The target is the bacterial His repressor.

Target sequence: MKQREDAARGAQARDGLARVLAALADPASVDAFLDDLCTPAEIEALADRWSVVPLLAEGMSYRQIHDETGVSVTTVGRIARCLDAGAGGYRAALEHRDEHPAGLPTA

Starting antibody Fv, with each chain numbered sequentially: VH: QVQLVQSGAEVKKPGASVKVSCKASGYTANYYGIEWVRQAPRQGLEWMGEINLNDGDKRLNQKFKDRVTMTRDTSTSTVYMELSSLRSEDTAVYYCARENAPTYGYYWGQGTLVTVSS VL: DIVMTQTPLSLSVTPGQPASISCRSSQSLLDSYGDNVLYWYLHKPGQPPQLLIYEASNRVSGVPDRFSGSGSGTDFTLKISRVEAEDVGVYYCMQEDNDGKTFGGGTKVEIK

All structures and binding outcomes here are computed predictions, and none has been checked by experiment.

## Step 1: Two glutamines

What does heavy A101Q + light Y33Q do?

Result: Predicted binding is about the same, so the starting design remains the parent, the best design so far. In CDR-H3, heavy Q101 still touches target R81 but loses target D84, which gains a hydrogen bond from heavy Y31. In CDR-L1, light Q33 trades packing against target T75 for a hydrogen bond to target R49.

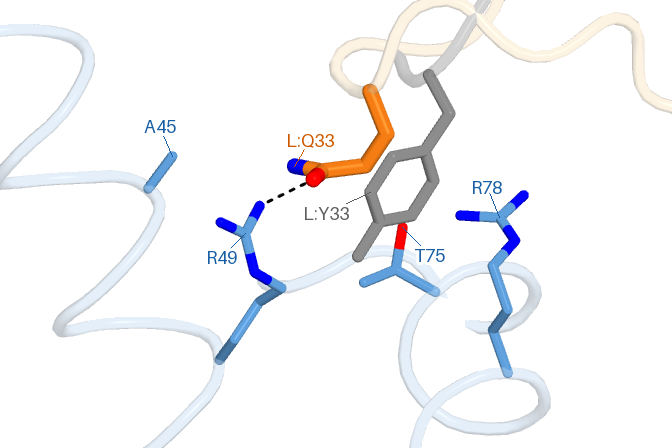
Light Y33Q near target R49 and T75, with the old side chain gray, the new one orange and target residues blue. The close-ups each come from a single predicted structure, whose polar contacts are dashed; the description keeps to bonds found in a majority of the models.

## Step 2: An acid in CDR-L1

How does light Y33E fare alone?

Result: The modelled interaction holds level, and the parent stays. The glutamate keeps the contact with target T75 and adds a salt bridge to target R49. That attraction may only offset the lost aromatic surface.

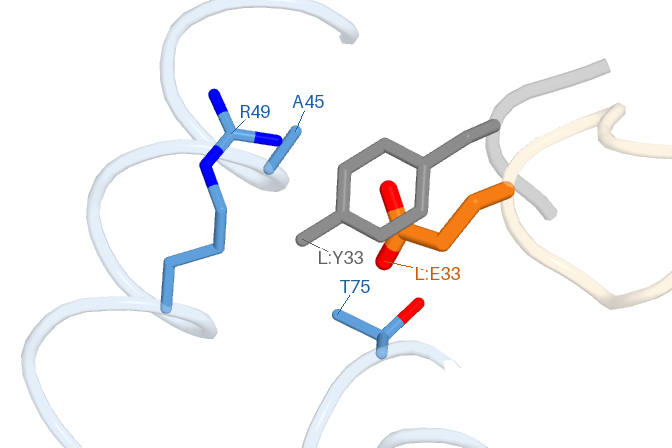
Light Y33E near target R49 and T75, with the old binder laid onto the new pose.

## Step 3: Threonine with glutamate

What about heavy N30T + light Y33E?

Result: Predicted binding hardly moves, and neither replacement is kept. Light E33 again pairs with target R49, while heavy position 30, in CDR-H1, only grazes target G59 with either side chain.

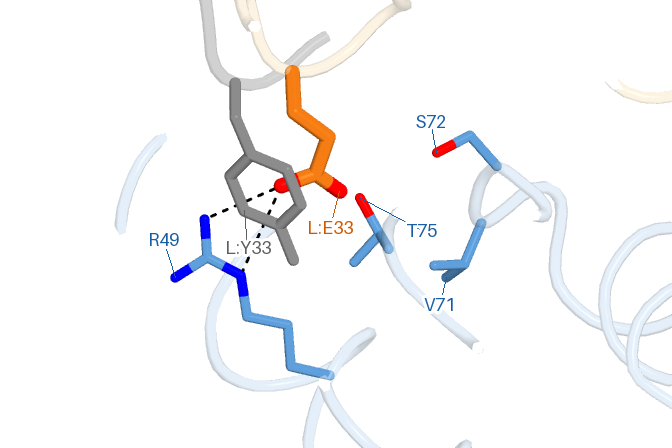
Light Y33E beside target R49, S72 and T75, with the old binder superposed on the new pose.

## Step 4: Tyrosine in CDR-H3

What follows from heavy P102Y?

Result: It is predicted to strengthen binding and joins the parent. Proline and tyrosine both rest against target A85, so the contacts alone don't explain the gain. The larger ring may cover this helical spot better, or removing proline may let the loop relax.

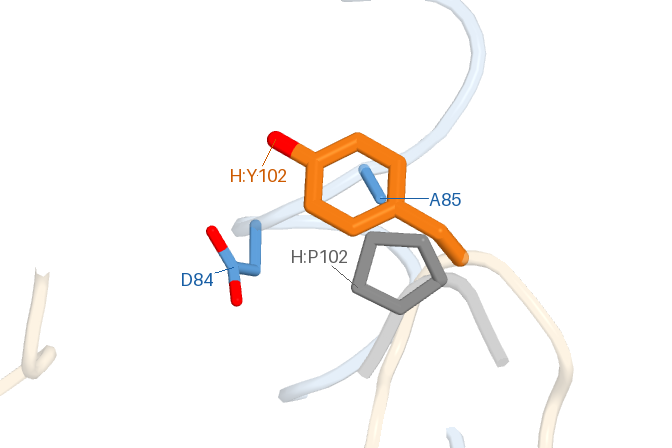
Heavy P102Y beside target D84 and A85.

## Step 5: One acid in, one out

How does heavy N30D + light E55L compare?

Result: The modelled interaction is much the same, so the parent stands. Heavy D30 just brushes target G59. In CDR-L2, light L55 gives up a salt bridge to target R78, while heavy Y31 picks up contact with target Y62. That bridge seems dispensable here.

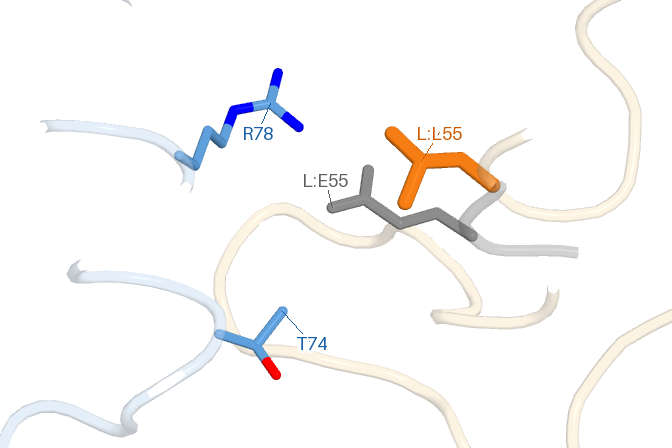
Light E55L near target T74 and R78.

## Step 6: Acids in two light loops

What happens with light Y33E + light N98D?

Result: No real shift in binding is predicted, and the pair is set aside. Light E33 gains its bridge to target R49 but leaves target A45. In CDR-L3, light D98 preserves the hydrogen bond to the target V73 backbone and adds one to target H66. Aspartate's similarity in shape to asparagine may let it fill the same role.

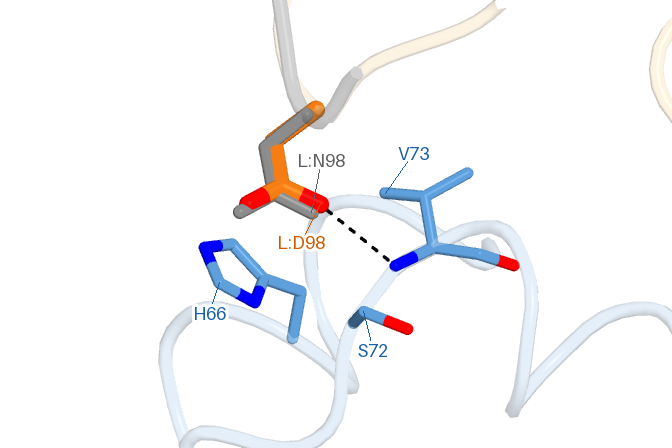
Light N98D among target H66, S72 and V73.

## Step 7: Aspartates to tyrosines

What is the effect of heavy D57Y + light D35Y?

Result: The pair is predicted to boost binding, and both enter the parent. In CDR-H2, heavy Y57 lies against target R63 and Q64, giving up a hydrogen bond to target S61 and a salt bridge to target R63. Heavy D55 takes over at target S61.

In CDR-L1, light Y35 likewise swaps a salt bridge for packing against target R78. Aromatic rings often suit arginine's flat, charged end, which may explain the gain, though neither replacement can be credited separately.

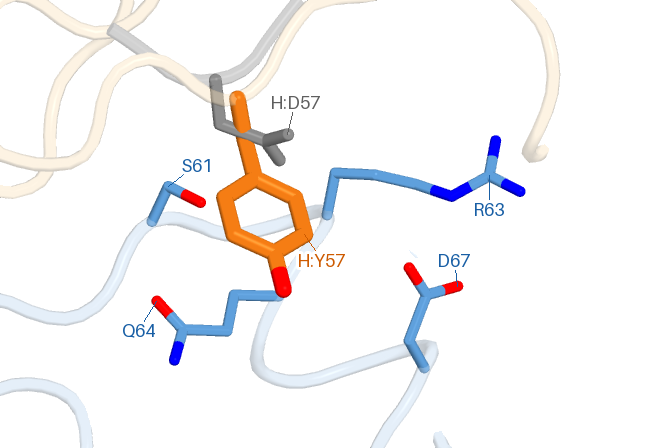
Heavy D57Y with target S61, R63, Q64 and D67.

## Step 8: Arginine and aspartate

Where does heavy A101R + light E55D lead?

Result: The modelled interaction gets weaker, and the parent is retained. Light D55 keeps the bridge to target R78, and heavy R101 adds a hydrogen bond to target Y62 and a salt bridge to target D84. However, heavy Y31, Y32 and D55 lose packing against target L83, D84 and S61, respectively. The bulky arginine may unsettle its surroundings.

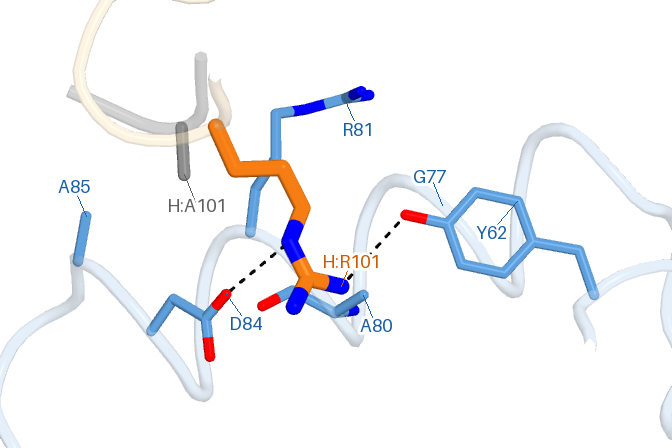
Heavy A101R among target Y62, A80, R81 and D84.

## Step 9: Acids to hydroxyls

What comes of light D31S + light E55Y?

Result: This pair is predicted to weaken binding greatly and is dropped. In the parent, both light D31 (CDR-L1) and light E55 form salt bridges with target R78. The variant cannot be placed reliably, so its contacts are unknown, but removing two countercharges together is a plausible cause.

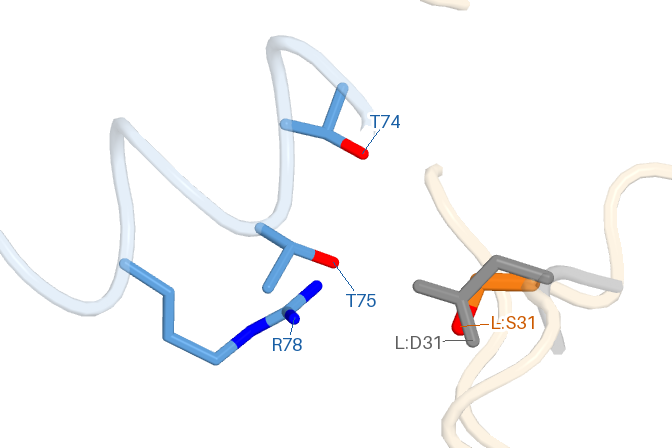
Light D31S near target T74, T75 and R78, with the variant laid onto the parent's pose.

## Step 10: Aspartate and leucine

How does light Y35D + light N98L perform?

Result: Predicted binding falls sharply, so the parent stays. Light D35 returns from packing against target R78 to a salt bridge. Light L98 still touches target H66 but loses both its packing and its hydrogen bond with target V73, and leucine's side chain cannot form such bonds. Heavy Y57 also loses target Q64. Either replacement could contribute.

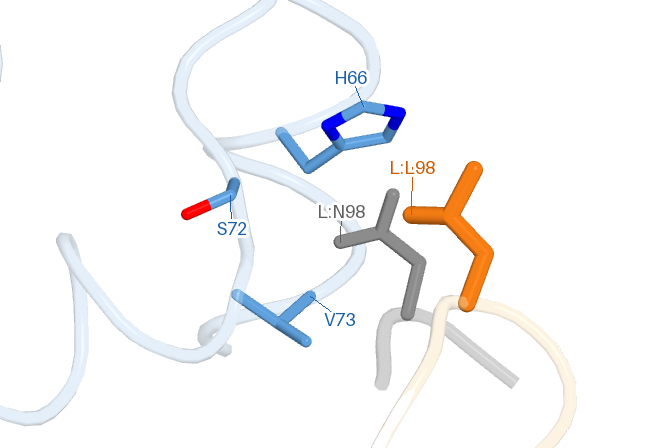
Light N98L beside target H66, S72 and V73.

## Step 11: An aspartate on each chain

What does heavy D55N + light D97Y change?

Result: The modelled interaction gets far weaker, and neither is kept. In the parent, heavy D55 (CDR-H2) hydrogen-bonds to the backbone and side chain of target S61, whereas light D97 (CDR-L3) only skims target V73. That makes the heavy replacement the likelier cause, but there is no trustworthy pose to check.

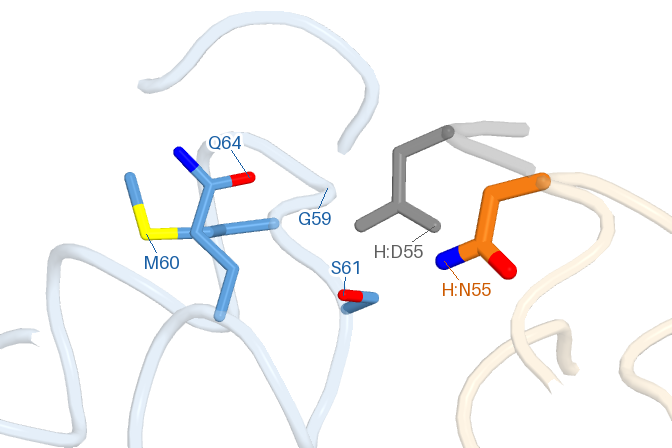
Heavy D55N near target M60, S61 and Q64.

## Step 12: Leucines in CDR-H1

How does the target respond to heavy N30L + heavy Y31L?

Result: The replacements are predicted to diminish binding severely and are discarded. Heavy L30 sits more closely against target G59. Heavy L31 keeps target L56 and meets target D84, but loses target A80 and L83. Leucine probably cannot span this nonpolar patch as tyrosine does.

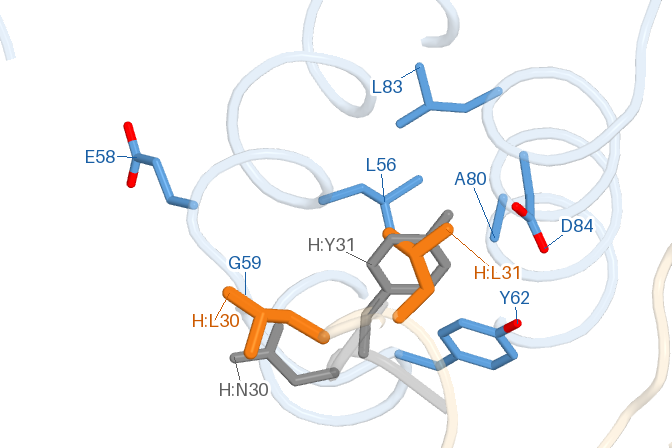
Heavy N30L + heavy Y31L with target L56, G59, A80, L83 and D84.

## Step 13: Replacing two tyrosines

What about heavy Y32A + light Y33E?

Result: Much weaker binding is predicted, leaving the parent in place. In CDR-H1, heavy A32 touches target Y62 but loses tyrosine's hydrogen bond and packing with target D84. Heavy Y31 and D55 shed contacts too. Light E33 bridges target R49 and R78 and was tolerated earlier, so suspicion falls on the alanine.

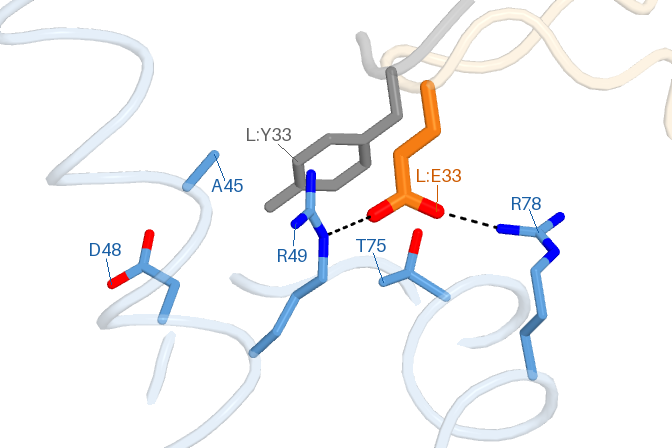
Light Y33E near target R49, T75 and R78.

## Step 14: Threonine alone

What does heavy N30T do by itself?

Result: Predicted binding is essentially unchanged, and the parent keeps its asparagine. Both side chains scarcely reach target G59, suggesting a position on the rim of the interface.

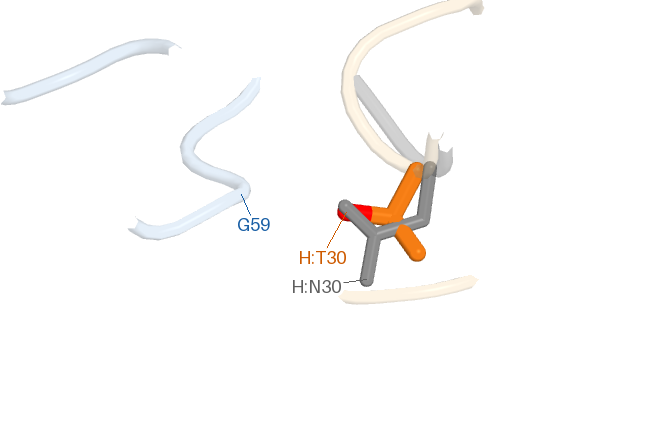
Heavy N30T beside target G59.

## Step 15: Polar groups in CDR-L1

How does light Y33E + light V37N fare?

Result: The modelled interaction gets stronger, and this variant becomes the parent. Light E33 leaves target A45 but bridges target R49 and R78 and hydrogen-bonds to target T75. Light N37 retains valine's packing against target T74 and adds hydrogen bonds to target T74 and R78.

Glutamate alone was neutral in an earlier parent, so asparagine may complete a polar network here, although it is never tested separately.

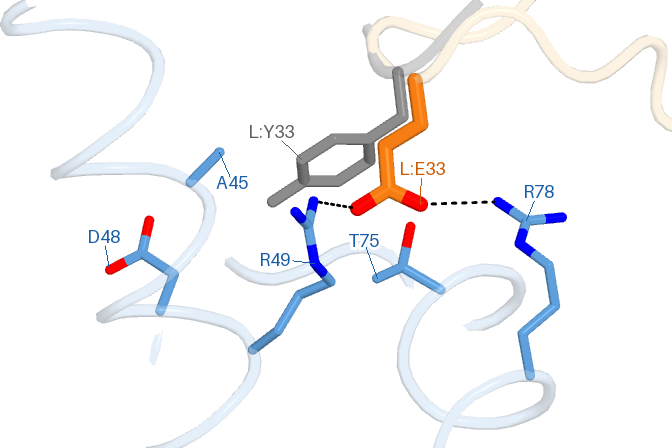
Light Y33E among target A45, R49, T75 and R78.

## Step 16: Glutamate and serine

What happens with heavy N30E + light D99S?

Result: Binding is predicted to stay about level, and the parent is unchanged. Heavy E30 only brushes target E58 and G59. In CDR-L3, light S99 loses the salt bridge to target R63 and finds no lasting contact, suggesting that this bridge contributes little.

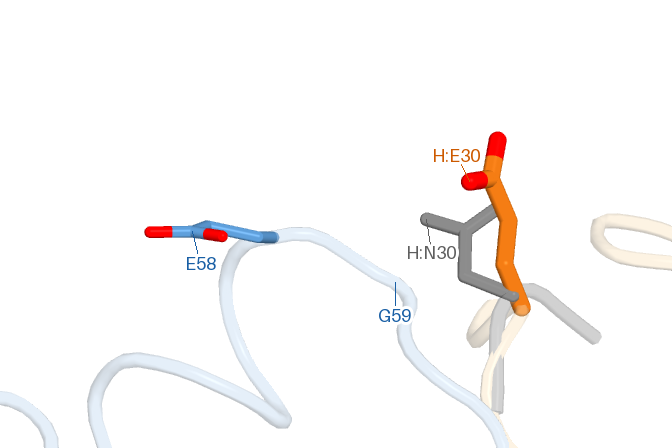
Heavy N30E near target E58 and G59.

## Step 17: Glutamine and tryptophan

What is the effect of heavy D55Q + light E33W?

Result: The pair is predicted to weaken binding and is not kept. Heavy Q55 exchanges two hydrogen bonds with target S61 for one with target Q64. Light W33 lies against target R49 and T75 but forfeits both salt bridges and a hydrogen bond. Either loss could explain the decline.

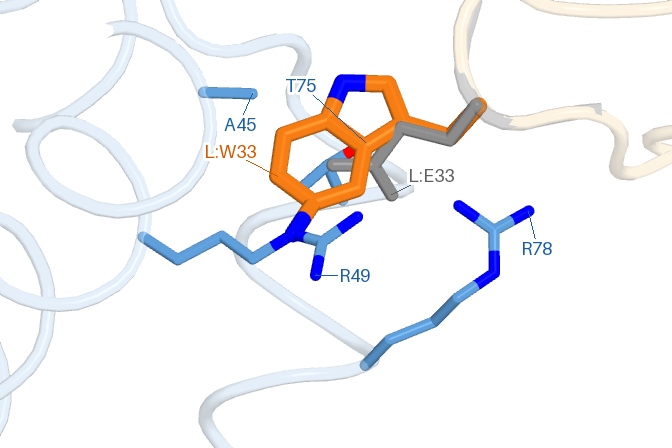
Light E33W beside target R49, T75 and R78.

## The best design and what the target favors

The best design comes from step 15 and carries heavy D57Y + heavy P102Y + light Y33E + light D35Y + light V37N. It is predicted to bind far more strongly than the start, with moderate confidence in the modelled interface.

Final sequence: VH: QVQLVQSGAEVKKPGASVKVSCKASGYTANYYGIEWVRQAPRQGLEWMGEINLNDGYKRLNQKFKDRVTMTRDTSTSTVYMELSSLRSEDTAVYYCARENAYTYGYYWGQGTLVTVSS VL: DIVMTQTPLSLSVTPGQPASISCRSSQSLLDSEGYNNLYWYLHKPGQPPQLLIYEASNRVSGVPDRFSGSGSGTDFTLKISRVEAEDVGVYYCMQEDNDGKTFGGGTKVEIK

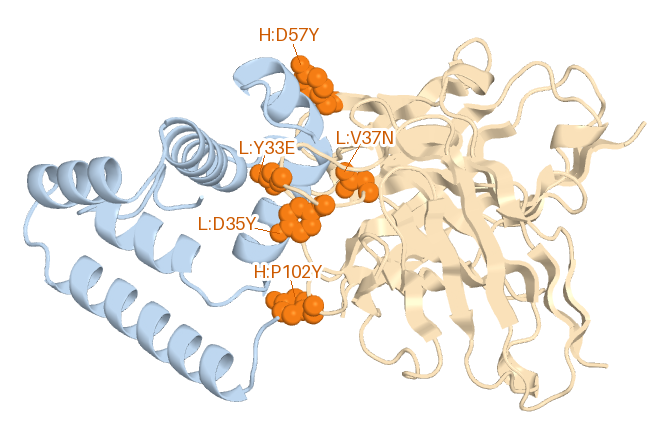
The final complex, with the target pale blue, the binder pale orange and side chains that differ from the start as orange spheres.

On the heavy chain, the predictions favor tyrosines: Y31 across target L56, A80 and L83, Y32 at target D84, Y57 along target R63 and Q64, and Y102 over target A85. They also favor a short acid at heavy 55 for target S61 and a small residue at heavy 101, where glutamine seems tolerated.

On the light chain, they favor surrounding target R78 with acids at 31, 33 and 55, tyrosine at 35 and asparagine at 37. Light 98 appears to need a short polar side chain for the target V73 backbone. Heavy 30 and light 99 look more forgiving.

Most replacements come in pairs, so these individual roles are inferences. With that caveat, the predictions argue against shrinking heavy Y31 or Y32, putting arginine at heavy 101, replacing heavy D55, making light 98 nonpolar, or removing the light 31 and 55 acids together.